Reading a nanobody interface on a DUF1934 protein

One tyrosine on a strand of this target meets two phenylalanines and a glutamine of the starting nanobody, making it a handy landmark. The target is a DUF1934 domain-containing protein from Oscillospiraceae.

Target: MDVMIDMTSVQIVNEDRTVTELVTEGVYRMEGDTVHISYEDSEATGFEGSVTEVEVQGERLASIRRSGTATSNLVIETNKKHYCHYAMPFGEMVIGVYTHAIRNRLTPEGGELFLRYTIDMNGSYLSDNEIRLSVRKA

Starting nanobody: QVQLVESGGGLVRPGGSLRLSCAASGSISRIFAMGWYRQAPGKQRELVARIFPGDLPFYADSVKGRFTISRDNAKNAVYLQMNSLKPEDTAVYYCNAQPGFILGGQYWGQGTQVTVSS

The two are predicted to dock like this:
């Protein structure tokens, strides 16, 4: 199903917030209890030449994979920490991601996904973060 | 949202040096990555340098060894030290910020002209 995806990204340090909003077209499908979302990255995302794929299973597990000019594979698991290898043509790094919450209100017709997580590098805190995806038929 | 203001551009002879500065409207510690891009007349905008958490720098091959990117969180600023400048470095230089790690997003400054000419 072709969709419009409204994306909100929030970075938080000491209660100060930076909010970024993005809109893109994508493909949406639900297979059983698993939601699949895919979109081509654009100049606006900063990963032009890549494709981002999001999978979500309930409120416990999700993944965000990017391939192409930027490469990463992130597992998002409620109350767990995972490491993301973030690779670009000029180098790579490893980011620790601790997920506090997945709130999944996605249906066969679209809906909303909310993620709350903390990132670090080598144990050094970077920020608290929120993502909201709002998916609607194109 | 992030506002970025560049300064430090100008005219310089080949072999000379310039230092570009980019002031951010808020704490850059919230911003995942910052960098510099450039665009010469008739060409596409291209990456020059980026700086990631832990002050980890990445450079385009054409500027490695000549340019140095750095950031100063206390001053909310990112710098590009440009040494051994060549006529091919002539371009408008844009500061760039990527606030988010996962979704990305980009903010751009207005640009500052760098001209390398005899």
């Amino acid at each position: 199903m072709d969709v419009m995806i409204d994306m909100t990204s929030v970075q938080i340090v000491n209660e100060d917030r930076t909010v970024t909003e993005l809109v893109t077209e994508g493909v949406y499908r639900m297979e059983g209890d698993t939601v699949h979302i895919s979109y081509e990255d654009s100049e606006a995302t900063g990963f032009e030449g890549s494709v981002t794929e999001v999978e979500v299973q309930g409120e416990r597990l999700a993944s965000i994979r990017r391939s192409g000019t930027a490469t990463s594979n992130l597992v998002i698991e409620t109350n767990k920490k995972h490491y993301c290898h973030y690779a670009m043509p000029f180098g790579e790094m490893v980011i620790g991601v601790y997920t506090h919450a997945i709130r999944n209100r996605l249906t066969p017709e679209g809906g909303e996904l909310f993620l709350r997580y903390t990132i670090d590098m080598n144990g050094s805190y970077l920020s608290d973060n929120e993502i909201r995806l709002s998916v609607r038929k194109a | 949202q992030v506002q970025l203001v560049e300064s430090g551009g100008g005219l310089v002879r080949p072999g000379g040096s310039l230092r570009l500065s980019c002031a951010a409207s808020g704490s850059i510690s919230r911003i995942f990555a910052m960098g510099w891009y450039r665009q010469a007349p008739g060409k596409q905008r291209e990456l020059v340098a980026r700086i990631f958490p832990g002050d980890l720098p990445f450079y385009a091959d054409s500027v490695k060894g000549r340019f140095t990117i750095s950031r100063d969180n206390a001053k909310n600023a990112v710098y590009l030290q440009m040494n051994s400048l060549k006529p091919e470095d002539t371009a408008v230089y844009y500061c760039n910020a990527q606030p988010g790690f996962i979704l990305g997003g980009q903010y751009w400054g207005q640009g500052t002209q760098v001209t390398v000419s005899s």

Numbering runs sequentially along each chain, not by an antibody scheme, and the landmark is target Tyr86. All structures and outcomes here are computed, with no affinity measured. Each mutant is built on the best design so far and compared with it.

The predicted binding call for Ser29→Pro, in CDR1, is a loss. The serine only grazes target Val13 and Leu126. Proline rests against target Thr18, but the binder's neighboring Arg30 loses its hydrogen bond to that threonine and its packing on target Gln11 and Arg17. The rigid ring may be repositioning the loop.

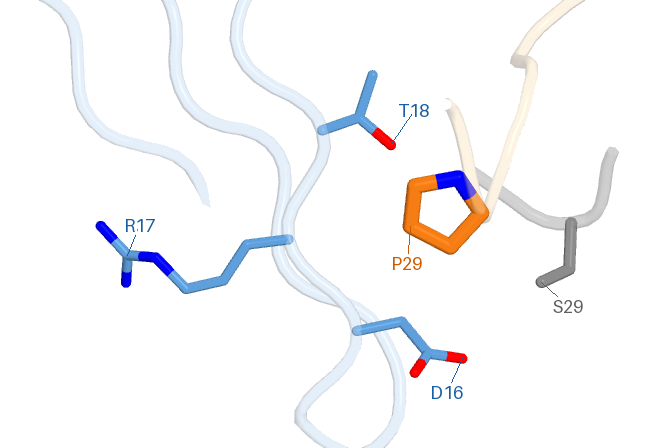
Ser29→Pro near target Asp16, Arg17 and Thr18, the old binder laid onto the new pose, with the old side chain gray, the new one orange and target residues blue. The close-ups each come from a single predicted structure, whose polar contacts are dashed; some don't hold up in repeat predictions, and the text doesn't count them.

Bottom line on Gly105→Tyr, in CDR3: poorer predicted binding. The glycine makes a backbone-to-backbone hydrogen bond with target Thr45. Tyrosine trades that for packing on target Glu21, Leu22 and Ala44, while binder Gln98 and Ile102 let go of target Phe47 and Leu74. In this pose, the new packing apparently does not cover the cost.

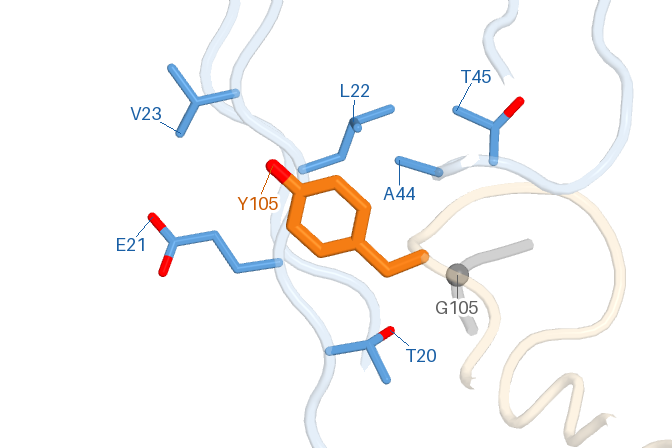
Gly105→Tyr with target Glu21, Leu22, Ala44 and Thr45.

If Phe32→Tyr is applied to CDR1, binding is expected to go down sharply. Phenylalanine lies against target Tyr86 and Ile95, whereas tyrosine finds no steady contact and the pose shifts. The only addition is a hydroxyl, which probably fits badly in this greasy spot.

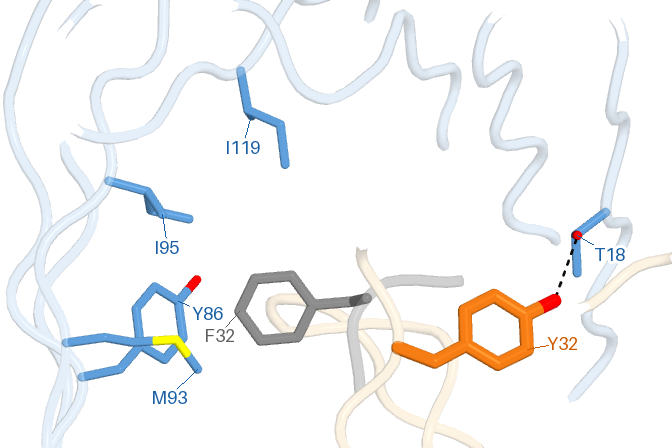
Phe32→Tyr with target Tyr86, Met93, Ile95 and Ile119.

For Phe52→Ile, in CDR2, the computed call is a loss. Both side chains touch target Met93, but binder Arg30 gives up its salt bridge to target Asp16, despite new hydrogen bonds elsewhere. A flat ring may seat the binder better than a shorter, branched group.

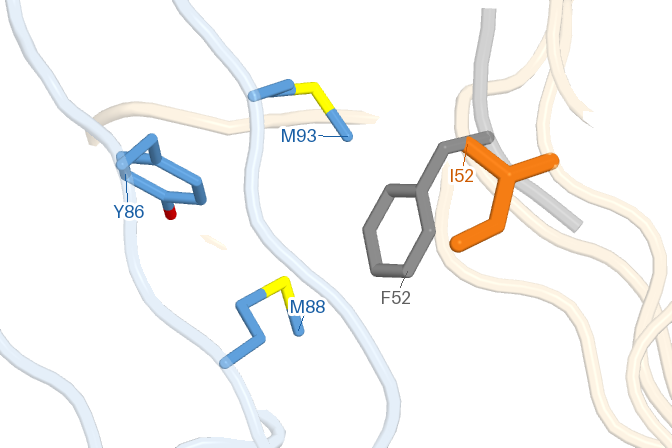
Phe52→Ile with target Tyr86, Met88 and Met93.

Bottom line on Gly104→Ala, in CDR3: much poorer predicted binding. Glycine just brushes target Thr20, Thr45 and Phe47. The mutant has no reliable pose, so its contacts cannot be read. Perhaps even a methyl is too much here, or the loop needs a bend that glycine allows.

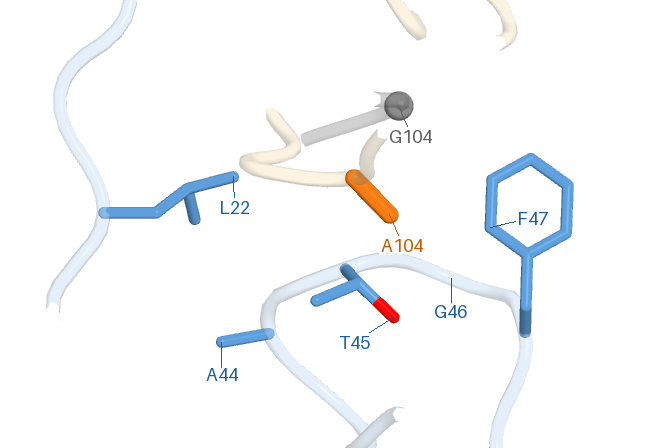
Gly104→Ala, laid onto the earlier design's pose, with target Ala44, Thr45, Gly46 and Phe47.

With Arg50→Asn in CDR2, binding is predicted to go up. Either residue makes only glancing contact with target Met88, but the pose shifts. Binder Phe32 gains target Gln11 and Ile119, and framework Tyr37 reaches target Pro89, while Arg30 loses its hold on target Gln11, Arg17 and Thr18. Removing a long, charged side chain may let the binder settle against this hydrophobic surface. This mutant becomes the best design so far.

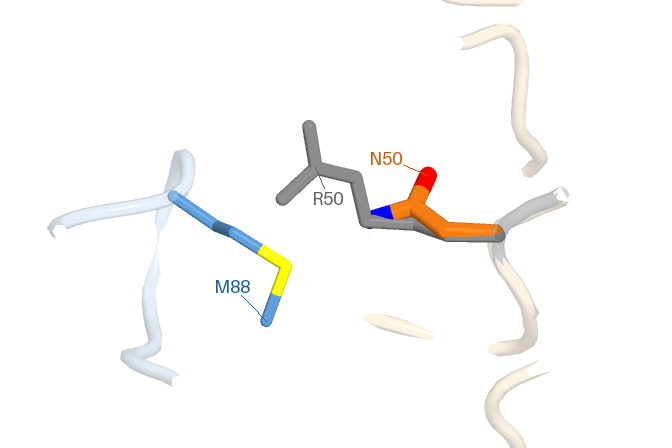
Arg50→Asn beside target Met88, the old binder laid onto the new pose.

The modelled call for Gly54→Arg, in CDR2, is no real change. Glycine has no steady partner, while arginine packs on target Tyr125 and hydrogen-bonds to its backbone. Binder Phe101 meanwhile loses a backbone hydrogen bond to target Gln11, so the effects may cancel. Gly54 stays.

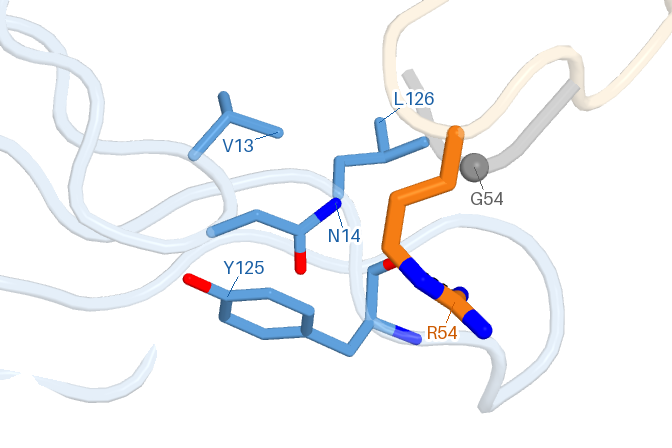
Gly54→Arg with target Val13, Asn14, Tyr125 and Leu126.

Bottom line on Leu56→Trp, also in CDR2: poorer computed binding. Leucine leans on target Ser124. Tryptophan keeps that contact, hydrogen-bonds to the serine and extends to target Met121 and Asn122. Those contacts do not explain the drop, though the bulky ring could fit awkwardly.

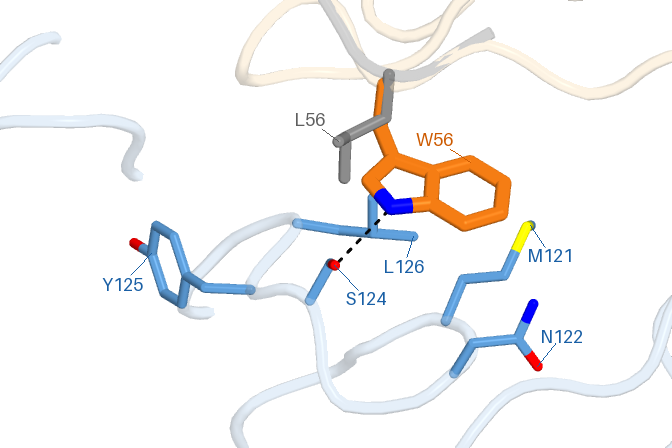
Leu56→Trp with target Met121, Asn122 and Ser124.

Apply Gly104→Arg, and predicted binding falls steeply. Where glycine skims target Thr20 and Thr45, arginine packs on Thr20 and hydrogen-bonds to the backbone of target Glu21 and Ala44, but binder Leu103 comes off target Leu22. Since alanine also fares badly, the likely problem is having a side chain here at all.

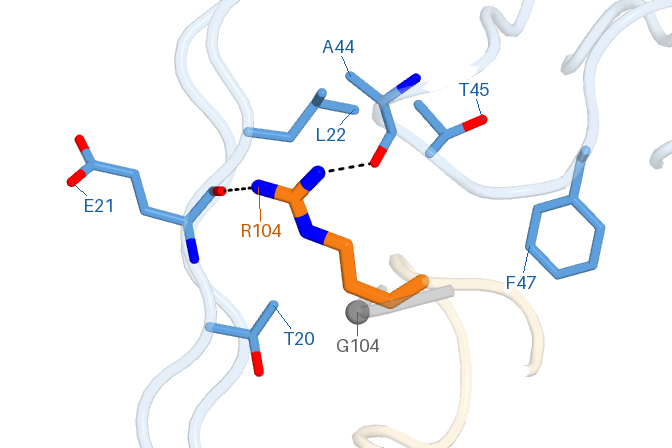
Gly104→Arg with target Thr20, Glu21, Leu22 and Ala44.

The call for Leu56→Val is essentially unchanged predicted binding. Valine keeps leucine's contact with target Ser124 and also touches target Leu126. Taken with the tryptophan result, this suggests a modest aliphatic side chain is enough. Leucine is retained.

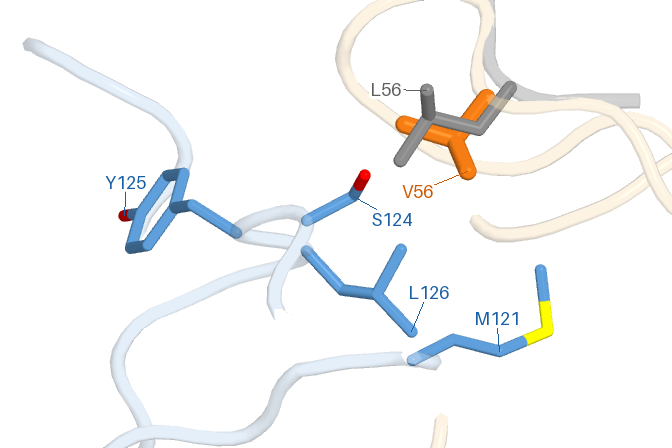
Leu56→Val with target Met121, Ser124 and Leu126.

Bottom line on Phe101→Tyr, in CDR3: poorer modelled binding. Phenylalanine nestles among target Leu74, Tyr86, Ile95, Tyr117 and Ile119. Tyrosine loses Ile95 and Tyr117, along with the backbone hydrogen bond to target Gln11. As at binder position 32, a hydroxyl seems unwelcome in a largely nonpolar pocket.

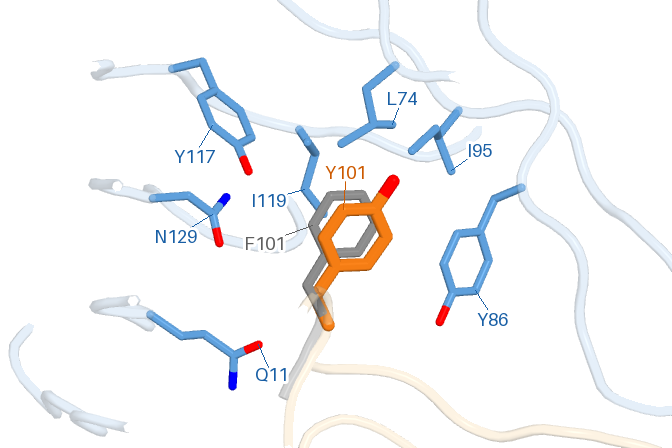
Phe101→Tyr with target Gln11, Leu74, Tyr86, Ile95, Tyr117 and Ile119.

If Gly105→Asp is applied, binding is expected to go up. Glycine's backbone bond to target Thr45 gives way to packing against target Glu43, although that puts like charges close together. Elsewhere, binder Phe32 gains target Tyr86, Tyr37 hydrogen-bonds to the backbone of target Pro89, and Leu103 reaches target Thr45, while Ile102 leaves target Leu74. The benefit may come from these wider adjustments. This is now the best design so far, carrying Asn50 and Asp105.

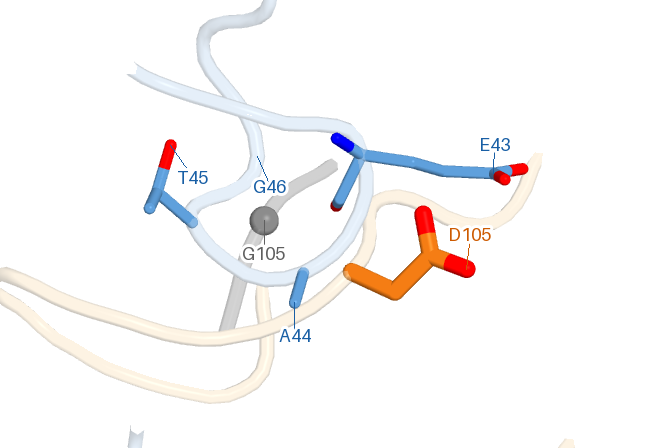
Gly105→Asp with target Glu43, Ala44, Thr45 and Gly46.

The predicted call for Asp105→Tyr is about even. Tyrosine also packs on target Glu43, without the like charge, and binder Gly104 gains a backbone bond to target Thr45. Charge therefore seems not to decide this position. Tyrosine lost to glycine here before Arg50→Asn shifted the pose, so its effect appears to depend on context. Asp105 stays.

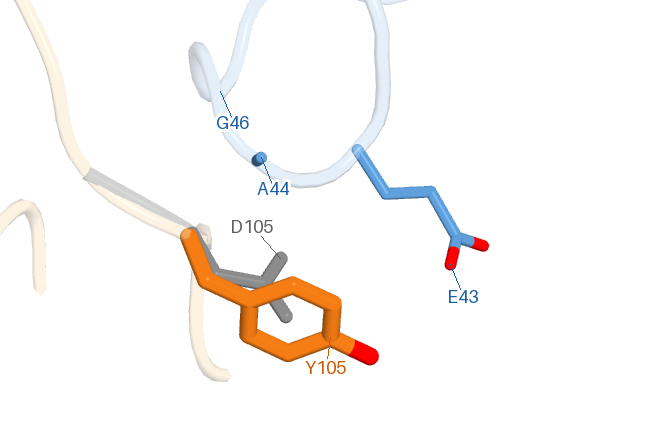
Asp105→Tyr with target Glu43, Ala44 and Gly46.

Bottom line on Phe58→Asp, in CDR2: poorer predicted binding. The ring covers target Met88, Met93 and Met121, whereas aspartate scarcely reaches Met121. Binder Leu47 also loses target Met88, and Tyr37 its bond to target Pro89. Flexible, nonpolar methionines mold well around a ring and probably offer a carboxylate little.

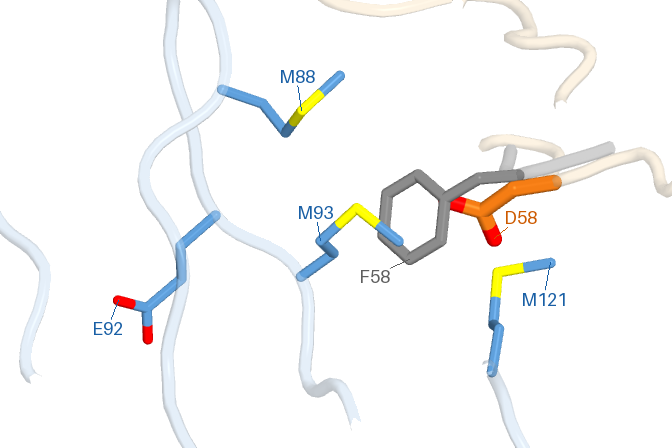
Phe58→Asp with target Met88, Glu92, Met93 and Met121.

With Gly100→Lys in CDR3, computed binding goes far down. Glycine sits lightly against target Gln11 and Tyr86. Lysine packs on target Thr18 and Thr20 and hydrogen-bonds to the latter, but binder Gly104 swaps its backbone bonds with target Ala44 and Gly46 for one with Thr45. Making room for lysine plausibly pushes the loop out of register.

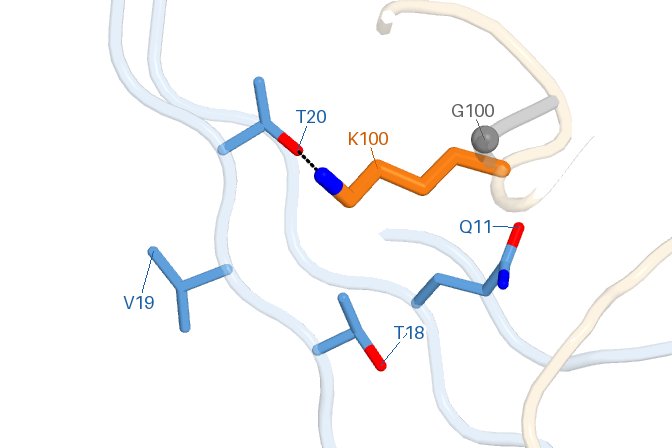
Gly100→Lys with target Gln11, Thr18, Val19 and Thr20.

The best design overall carries Arg50→Asn and Gly105→Asp. It is predicted to bind better than the start, with a confidently modelled interface.

Final nanobody: QVQLVESGGGLVRPGGSLRLSCAASGSISRIFAMGWYRQAPGKQRELVANIFPGDLPFYADSVKGRFTISRDNAKNAVYLQMNSLKPEDTAVYYCNAQPGFILGDQYWGQGTQVTVSS

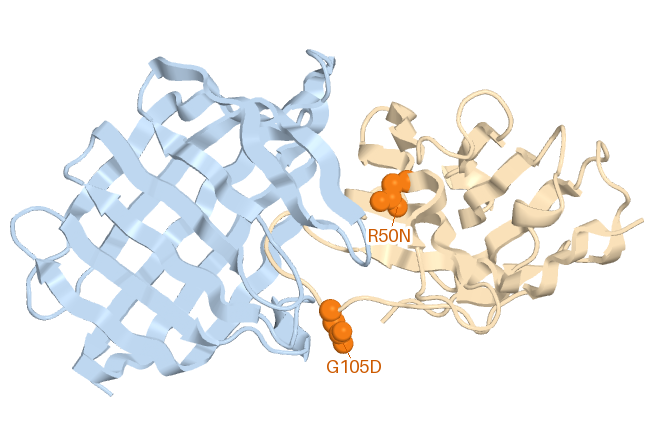
The whole final complex, target pale blue and binder pale orange, with the side chains that differ from the start as orange spheres.

So what does this target want? The predictions favor phenylalanine at binder positions 32 and 101, around target Tyr86 and Ile119, and at 52 and 58, over the target's methionines. They favor glycine at 100 and 104, with the backbone of 104 bonding to target Ala44 and Gly46. Asparagine does better than arginine at 50, leucine or valine serves at 56, and aspartate or tyrosine suits 105 in the final pose.

Other binder contacts in the model were never varied directly: the Arg30 salt bridge to target Asp16, the Gln98 hydrogen bond to target Tyr86, Leu103 against target Met7 and Leu22, and framework Tyr37, Arg45, Leu47 and Trp108 around target Phe90.

The predictions argue against hydroxyls on the rings at 32 and 101, side chains at 100 and 104, proline at 29, isoleucine at 52, tryptophan at 56 and aspartate at 58. Above all, they favor preserving the hydrophobic packing and the shape of CDR3 over collecting extra hydrogen bonds.